Q: The target is a cold-shock protein with this sequence: MSERITGTVKWFNSEKGYGFIAREGGADVFVHYSAIDGAGFRNLAEGEQVEFTVEQSPKGPQAANVTKVGGPVTDDTFDFS

The starting binder is an antibody Fv: VH: QVQLQESGPGLVKPSETLSLTCTVSGFSVSDYLWHWVRQAPGKGLEWLGVIVGPYFDEYNTPFTSRLTISVDTSKNQFSLKLSSVTAADTAVYYCARDSFPAIAHWGQGTLVTVSS VL: EIVLTQSPDFQSVTPKEKVTITCRASQSISSALHWYQQKPDQSPKLLIKHASTLASGIPSRFSGSGSGTDFTLTINSLEAEDAATYYCQQSYDSIQTFGQGTKLEIK

Predicted starting complex, target first:
């Protein structure tokens, strides 16, 4: 079981479906929308605190099982345009 | 406006490598998730994989040992290489752009035939 | 791997009828299910994203519903140009999959 850590969303682009999470003591961690857990919309906001695990890949560290500290994102932040 | 155009050889010999390029216009290839999807004659759509820049790729499980997707930012292109091909790899190959949460923009497709 | 099973595989339909196509996922995919239309010799075209949101430029006779494992594409008052093959696709997992397709023909 991988250790879960906390980080801060550096940016996430809801049209493109990916972004980066800043963490203490390491390089920023790539987050793809498929790594975001939870019902409803899979979106993150800059500055948001998240809990996640880090998986290593040939292209570097990637976030997995990303959950928001403090609750789910509302549907109003989700845009399909 | 996103425009996607597949290019490459239409005929590939068995055991060789199938190589295709998708030329992107209207957007930087560095900025989006890019997909390859194929369709054998008379069959359904088969997702092959996705890439975004140097950060992320993912491949459909049967292809992990044979398939490479790469990006060439200087030409604004992304590419597919599928090694050790057989007749089962004969298909129309589509490149496409993700517009989260779905695959919204598709190329016209290019037929690749694997035959002696 | 998340398997998507569509039903029916094939349906012969009369213009003006209501048509329903289903997609069942092998595990919950929340609402990360999308629908595509493919006419003969053409590229797929996105119809519905995120289970129920109509894509830009798609006629309002198309609609989608469902969440979890069971999803439905509905065509209210079928038109002749709707003869095509329809695919569902999930983006819940990083490894994405399509259903096997449902072919609609006009009687």

Where do they meet?

A: On a surface of exposed target rings, with Y18, F20, F30 and H32 on strands and Y33 on a helix. The target's loops add E15, K16, F41, R42 and K59. Binder residues carry a VH or VL label, target residues carry none, and numbering runs sequentially along each chain. All structures and binding outcomes here are predictions from modelled complexes, not measurements.

Q: Would VH Y55->L with VL S91->A be worth keeping?

A: No, predicted binding declines sharply. In the parent, meaning the best design so far, VH Y55 in CDR-H2 lies against F20 and F30 and makes a backbone hydrogen bond to Q62, while VL S91 in CDR-L3 touches Y33. The mutant has no reliable pose. Losing a ring on this aromatic surface may hurt, but the two effects can't be separated.

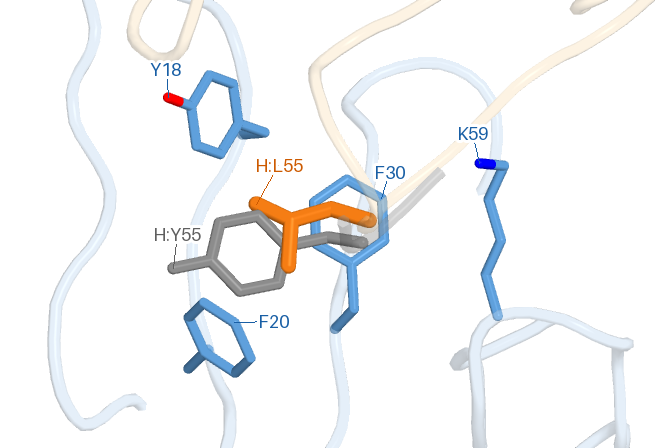
VH Y55->L near target Y18, F20, F30 and K59, with the old side chain gray, the new one orange and target residues blue. Each close-up shows one of several predicted models, with close polar atoms joined by dashes; some don't hold up in repeat predictions, and the text doesn't count them.

Q: Is VL S94->L an upgrade or a downgrade?

A: A large predicted downgrade. This CDR-L3 serine only grazes S34, yet with leucine the binder can't be placed with confidence. Perhaps the spot needs something small or polar.

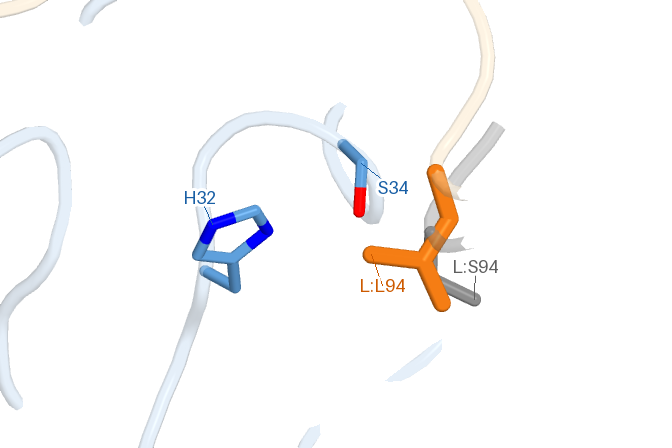
VL S94->L near target H32 and S34.

Q: How does VL H50->F affect recognition of the target?

A: Recognition is predicted to suffer. The CDR-L2 histidine hardly reaches G40, whereas phenylalanine rests on G40 and F41. Meanwhile VH L33 trades Y33 for Y18, so the local gain may come at a cost to the fit elsewhere.

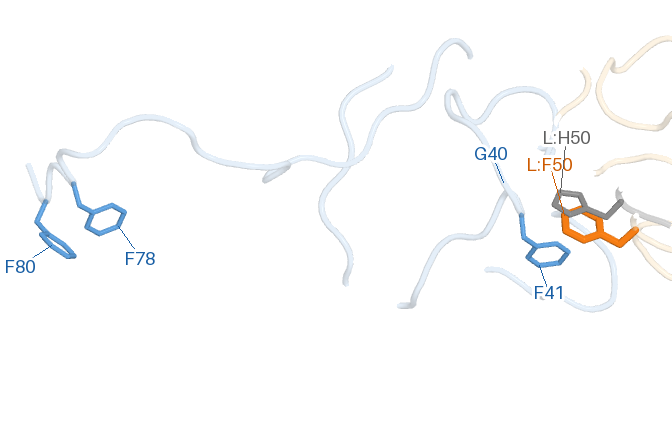
VL H50->F near target G40, F41, F78 and F80.

Q: Is VH D57->H worth adopting?

A: No, modelled binding falls steeply. The CDR-H2 aspartate sits against K59 and forms a salt bridge with it, and the mutant finds no dependable pose. Histidine lacks the negative charge to pair with lysine, a likely reason.

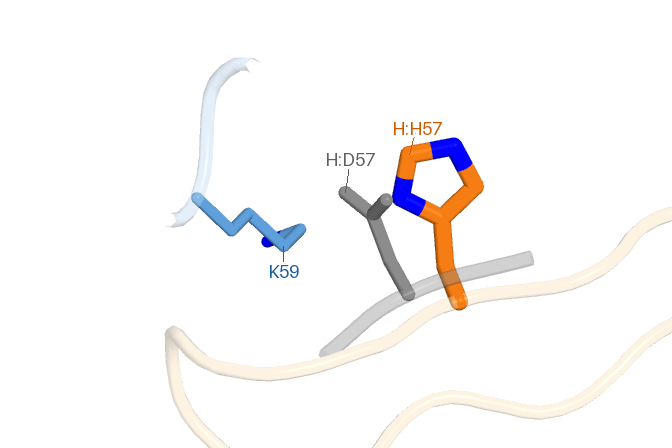
VH D57->H beside target K59.

Q: Is VH P101->I a step up or down?

A: A large step up in the predictions, and this mutant becomes the parent. Proline in CDR-H3 only brushes Y33, while isoleucine nestles against G17, Y33 and F41. Its neighbour VH F100 shifts from G17 and Y33 onto E15, and VL S91 swaps packing on Y33 for a backbone hydrogen bond to it. Both the added reach and release from proline's backbone constraint could help.

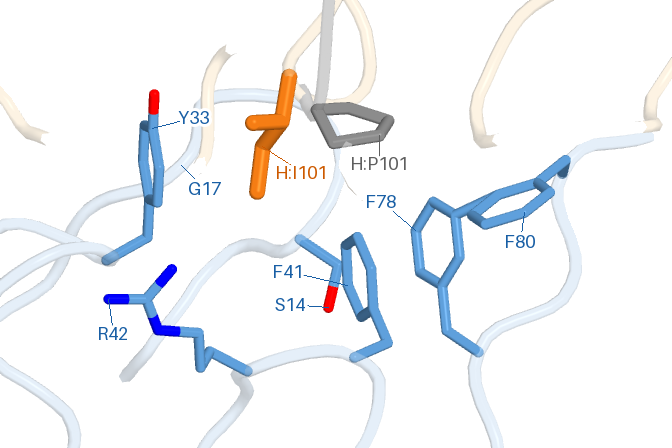
VH P101->I among target residues including G17, Y33 and F41.

Q: What does VH V52->T do to recognition?

A: Predicted recognition suffers badly. The CDR-H2 valine touches Y18 and F30. Threonine keeps only Y18, and VH D31 loses its backbone hydrogen bond to that residue. Valine and threonine are similar in shape, which suggests that a hydroxyl is a poor replacement for a methyl against these rings.

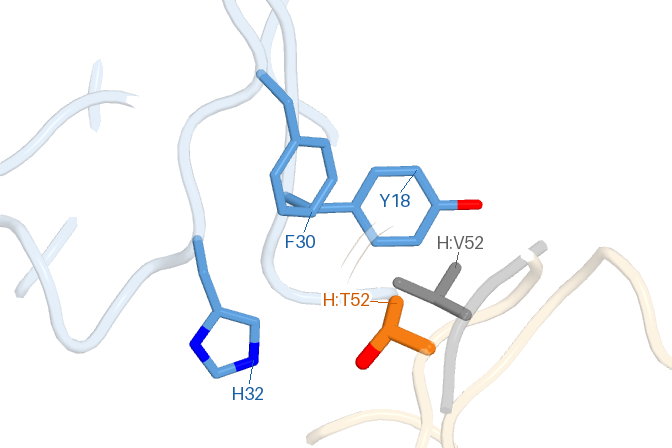
VH V52->T near target Y18, F30 and H32.

Q: Would you keep VH F56->Y together with VH I101->F?

A: Yes, predicted binding improves, and both pass into the new parent. VH Y56 in CDR-H2 retains F30 and H32 and adds Q62. VH F101 retains G17, Y33 and F41 and extends to F12, S14 and R42. VH L33 gains G17, and VL S91 packs against Y33 again, its backbone hydrogen bond moving to R42. Broader coverage may explain the gain, but neither substitution can take the credit alone.

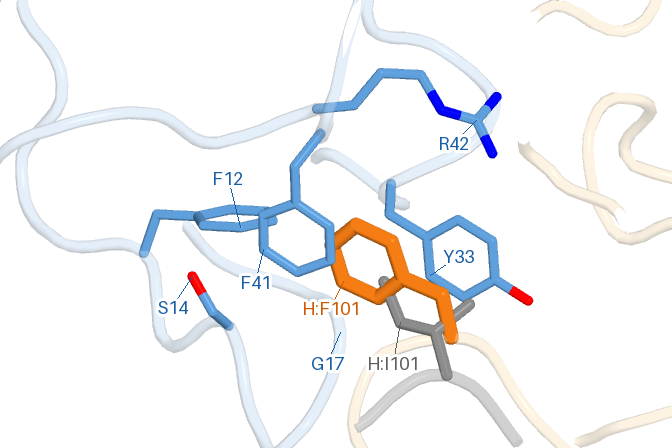
VH I101->F among target F12, S14, G17, Y33, F41 and R42.

Q: Is VL Y92->F an upgrade or a downgrade?

A: Neither; it is a sideways move in the predictions, so the parent stands. This CDR-L3 residue bonds to R42 through its backbone, which works with or without the ring's hydroxyl.

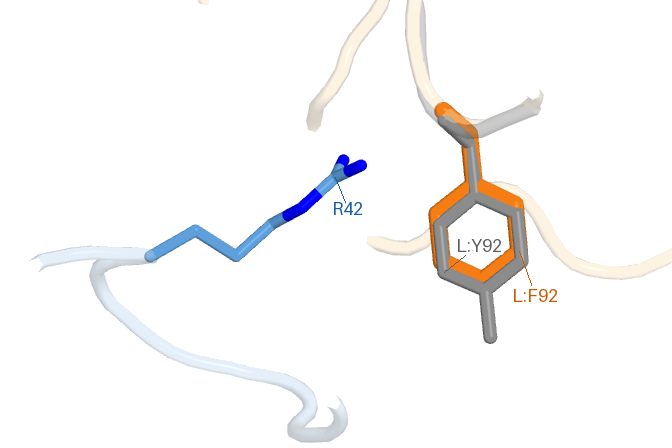
VL Y92->F beside target R42.

Q: How does recognition respond to VH Y32->F?

A: It looks essentially the same in the model, and tyrosine stays. Either ring in CDR-H1 lies along E15 and K16, so the hydroxyl seems to add little in this parent.

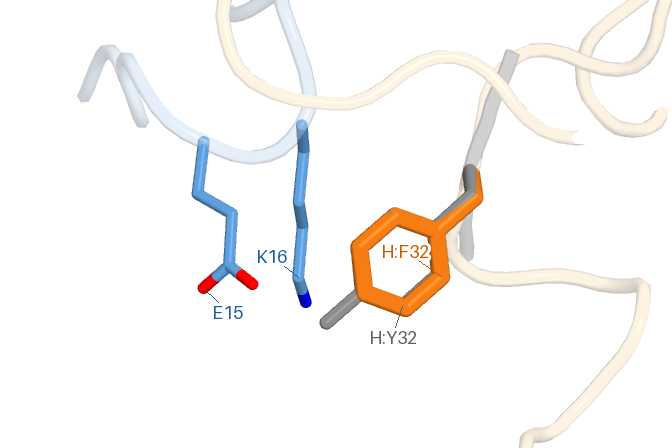
VH Y32->F beside target E15 and K16.

Q: Would VH F101->G be worth keeping?

A: Not especially; predicted binding barely changes, and the parent stays. All the ring's packing goes, leaving a backbone hydrogen bond to Y33. E15 also loses its salt bridge with VH R97 and its contacts with VH F100. New packing of VH L33 on Y18, VH D98 on Y33 and VH F100 on F12 may compensate, but the contacts don't fully explain so small an effect.

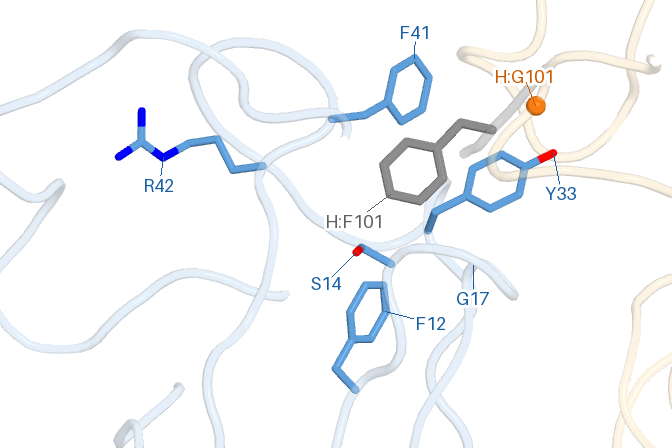
VH F101->G among target F12, S14, G17, Y33, F41 and R42.

Q: Is VH D98->K with VH S99->G better or worse?

A: Much worse, by prediction. In CDR-H3, VH D98 hydrogen bonds to Y33, whereas lysine leans on that ring and bonds to the E15 backbone. VH position 99 skims E15 either way. VH F100 loses its backbone pairing with E15, VH F101 loses F12 and VH L33 loses G17, despite some gains elsewhere. Charge reversal, glycine's flexibility or both may unsettle the loop.

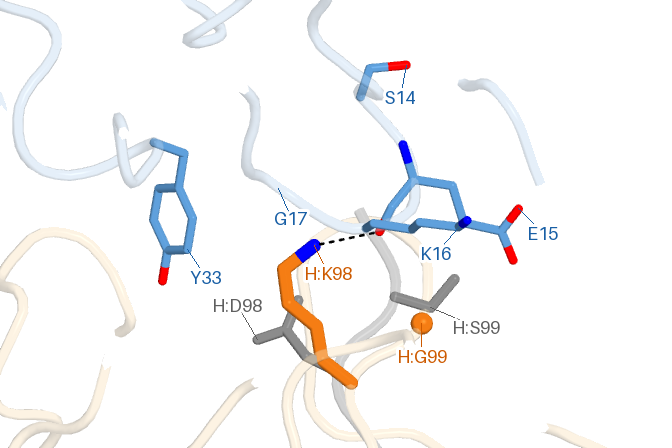
VH D98->K and VH S99->G near target S14, E15, K16, G17 and Y33.

Q: What happens to recognition with VH Y55->G and VH Y56->F?

A: It is predicted to suffer greatly. Glycine gives up F20 and F30 and scarcely reaches K59, and the salt bridge from VH R97 to E15 disappears. VH F56 still covers F30, H32 and Q62. That makes the missing VH Y55 ring a plausible cause, though the pair doesn't isolate it.

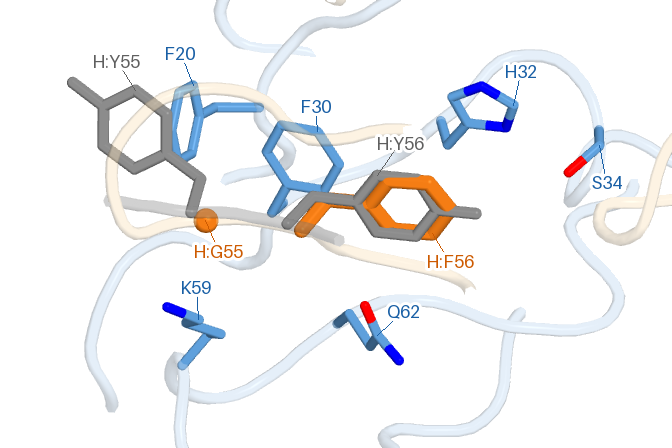
VH Y55->G and VH Y56->F near target F20, F30, H32, S34, K59 and Q62.

Q: Is VL T53->D worth adopting?

A: Not particularly; computed binding hardly moves, and threonine stays. Neither residue at this CDR-L2 position holds a steady target contact in this comparison, so the charge probably has little to act on.

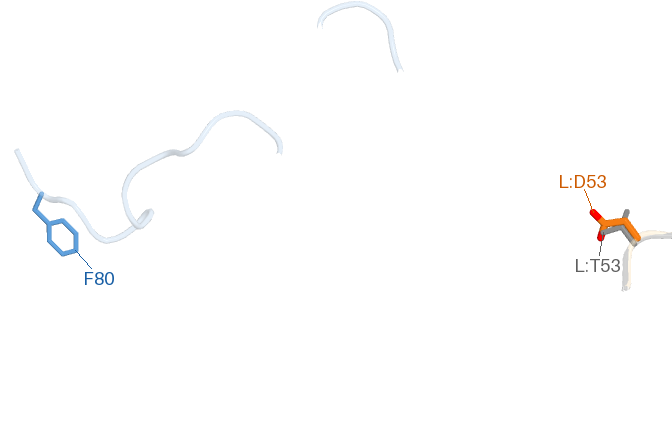
VL T53->D near target F80.

Q: Is VH F101->L an upgrade or a downgrade?

A: A predicted downgrade. Of the ring's partners, leucine keeps only Y33. VH L33 loses G17, and VL S91 exchanges its Y33 packing and R42 bond for a backbone hydrogen bond to Y33. VH S30 gains a backbone bond to Y18. Lost bulk can't be the whole explanation, since glycine is tolerated here.

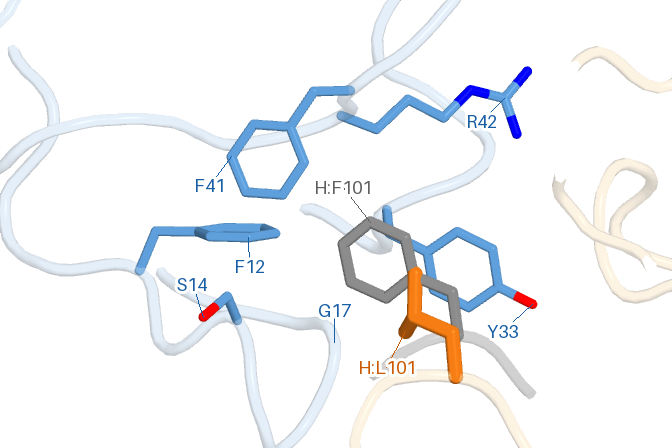
VH F101->L among target F12, S14, G17, Y33, F41 and R42.

Q: How do VL A32->Y and VL Q96->Y together affect recognition?

A: Modelled recognition suffers heavily. In CDR-L1, VL Y32 lies against R42 and bonds to its backbone, where alanine barely reaches. In CDR-L3, VL Y96 preserves the hydrogen bond to Y33. However, VH L33 and VL S91 stop packing against Y33, though the latter gains a backbone bond to it, and VH F101 loses F12. The added bulk may displace these neighbours.

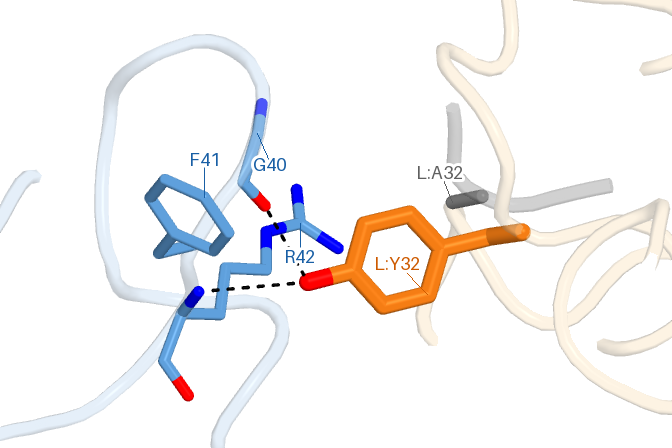
VL A32->Y near target G40, F41 and R42.

Q: Would VH Y56->T with VH S99->K be worth keeping?

A: No, expected binding drops sharply, and no trustworthy pose emerges. Threonine removes the ring that covers F30, H32 and Q62, while lysine puts a long charged chain where serine just grazes E15. Either or both could be responsible.

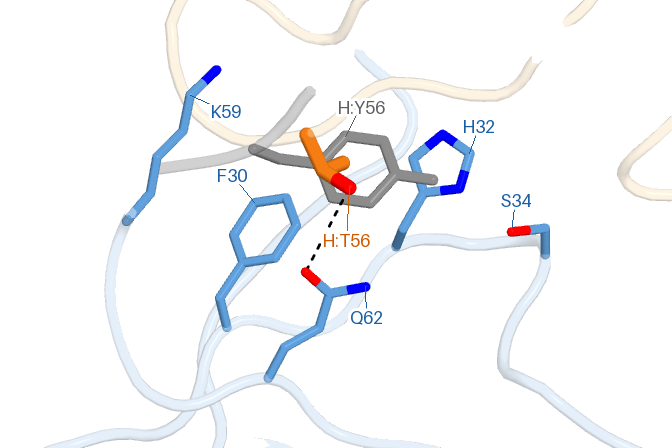
VH Y56->T near target F30, H32, S34, K59 and Q62.

Q: Is VH F101->Q a step up or down?

A: A predicted step up, making this the parent. Glutamine's packing is confined to Y33 and F41, but it adds a hydrogen bond to the R42 backbone. Its methylenes can lie against rings while its amide meets a polar partner, which may be worth more here than broad coverage.

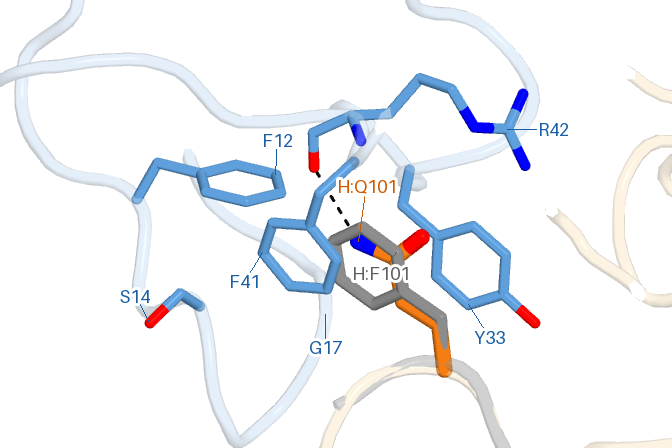
VH F101->Q among target F12, S14, G17, Y33, F41 and R42.

Q: What do VH F100->L and VL S91->R do to recognition?

A: Predicted recognition suffers severely. VH F100 touches S14, E15, F41 and F80. Leucine keeps E15, including the backbone pairing, and F41, but loses the others. VL R91 hydrogen bonds to Y33 instead of packing against it and retains the backbone bond to R42. VH L33 loses G17 and Y33, and VL K49 loses F80. The lost ring, crowding by arginine or both may be at fault.

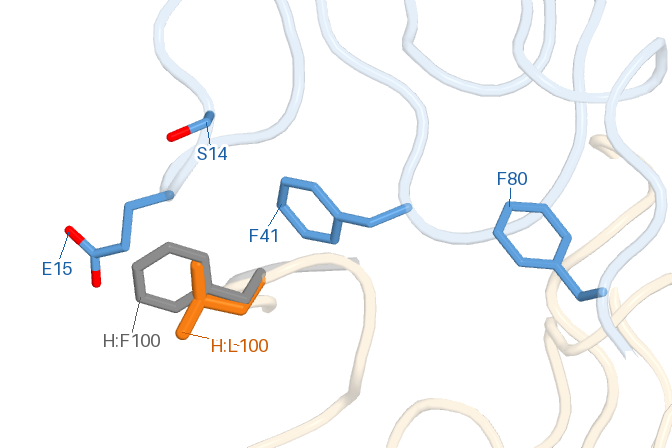
VH F100->L near target S14, E15, F41 and F80.

Q: Which design comes out best overall?

A: The one that differs from the start by VH F56->Y and VH P101->Q. Its modelled interface is confident, and it is predicted to bind far better than the starting design.

Its sequence is: VH: QVQLQESGPGLVKPSETLSLTCTVSGFSVSDYLWHWVRQAPGKGLEWLGVIVGPYYDEYNTPFTSRLTISVDTSKNQFSLKLSSVTAADTAVYYCARDSFQAIAHWGQGTLVTVSS VL: EIVLTQSPDFQSVTPKEKVTITCRASQSISSALHWYQQKPDQSPKLLIKHASTLASGIPSRFSGSGSGTDFTLTINSLEAEDAATYYCQQSYDSIQTFGQGTKLEIK

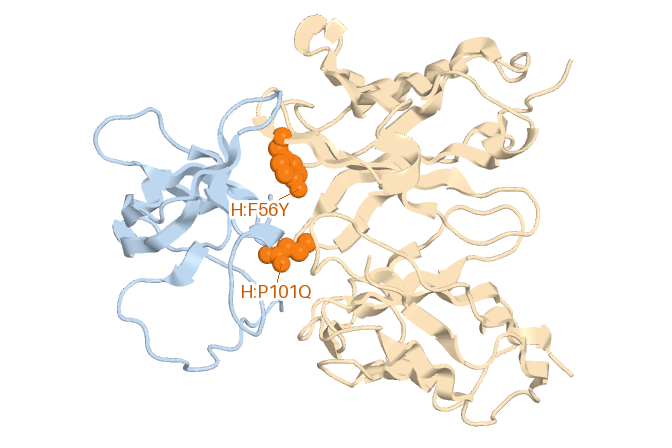
The whole final complex, with the target pale blue, the binder pale orange and side chains that differ from the start as orange spheres.

Q: So what does this target want from a binder?

A: The predictions favor a CDR-H2 that covers the target's exposed rings: nonpolar VH V52 on Y18 and F30, aromatic VH Y55 on F20 and F30, and aromatic VH Y56 on F30 and H32, with acidic VH D57 paired to K59.

In CDR-H3, they favor VH R97 and the VH F100 backbone holding E15, with that ring reaching F41 and F80. At VH position 101, glutamine does best, combining packing on Y33 and F41 with a bond to the R42 backbone. Size alone is a poor guide there. VH L33, VL S91 and VL Q96 complete the fit around Y33.

The predictions argue against proline or leucine at VH 101, a hydroxyl at VH 52, losing the acid at VH 57, and larger hydrophobic residues at VL 50 or VL 94. Removing interface rings or enlarging the VL residues around Y33 also looks risky, though that evidence comes from paired substitutions. A new contact is best judged together with whatever its neighbours lose.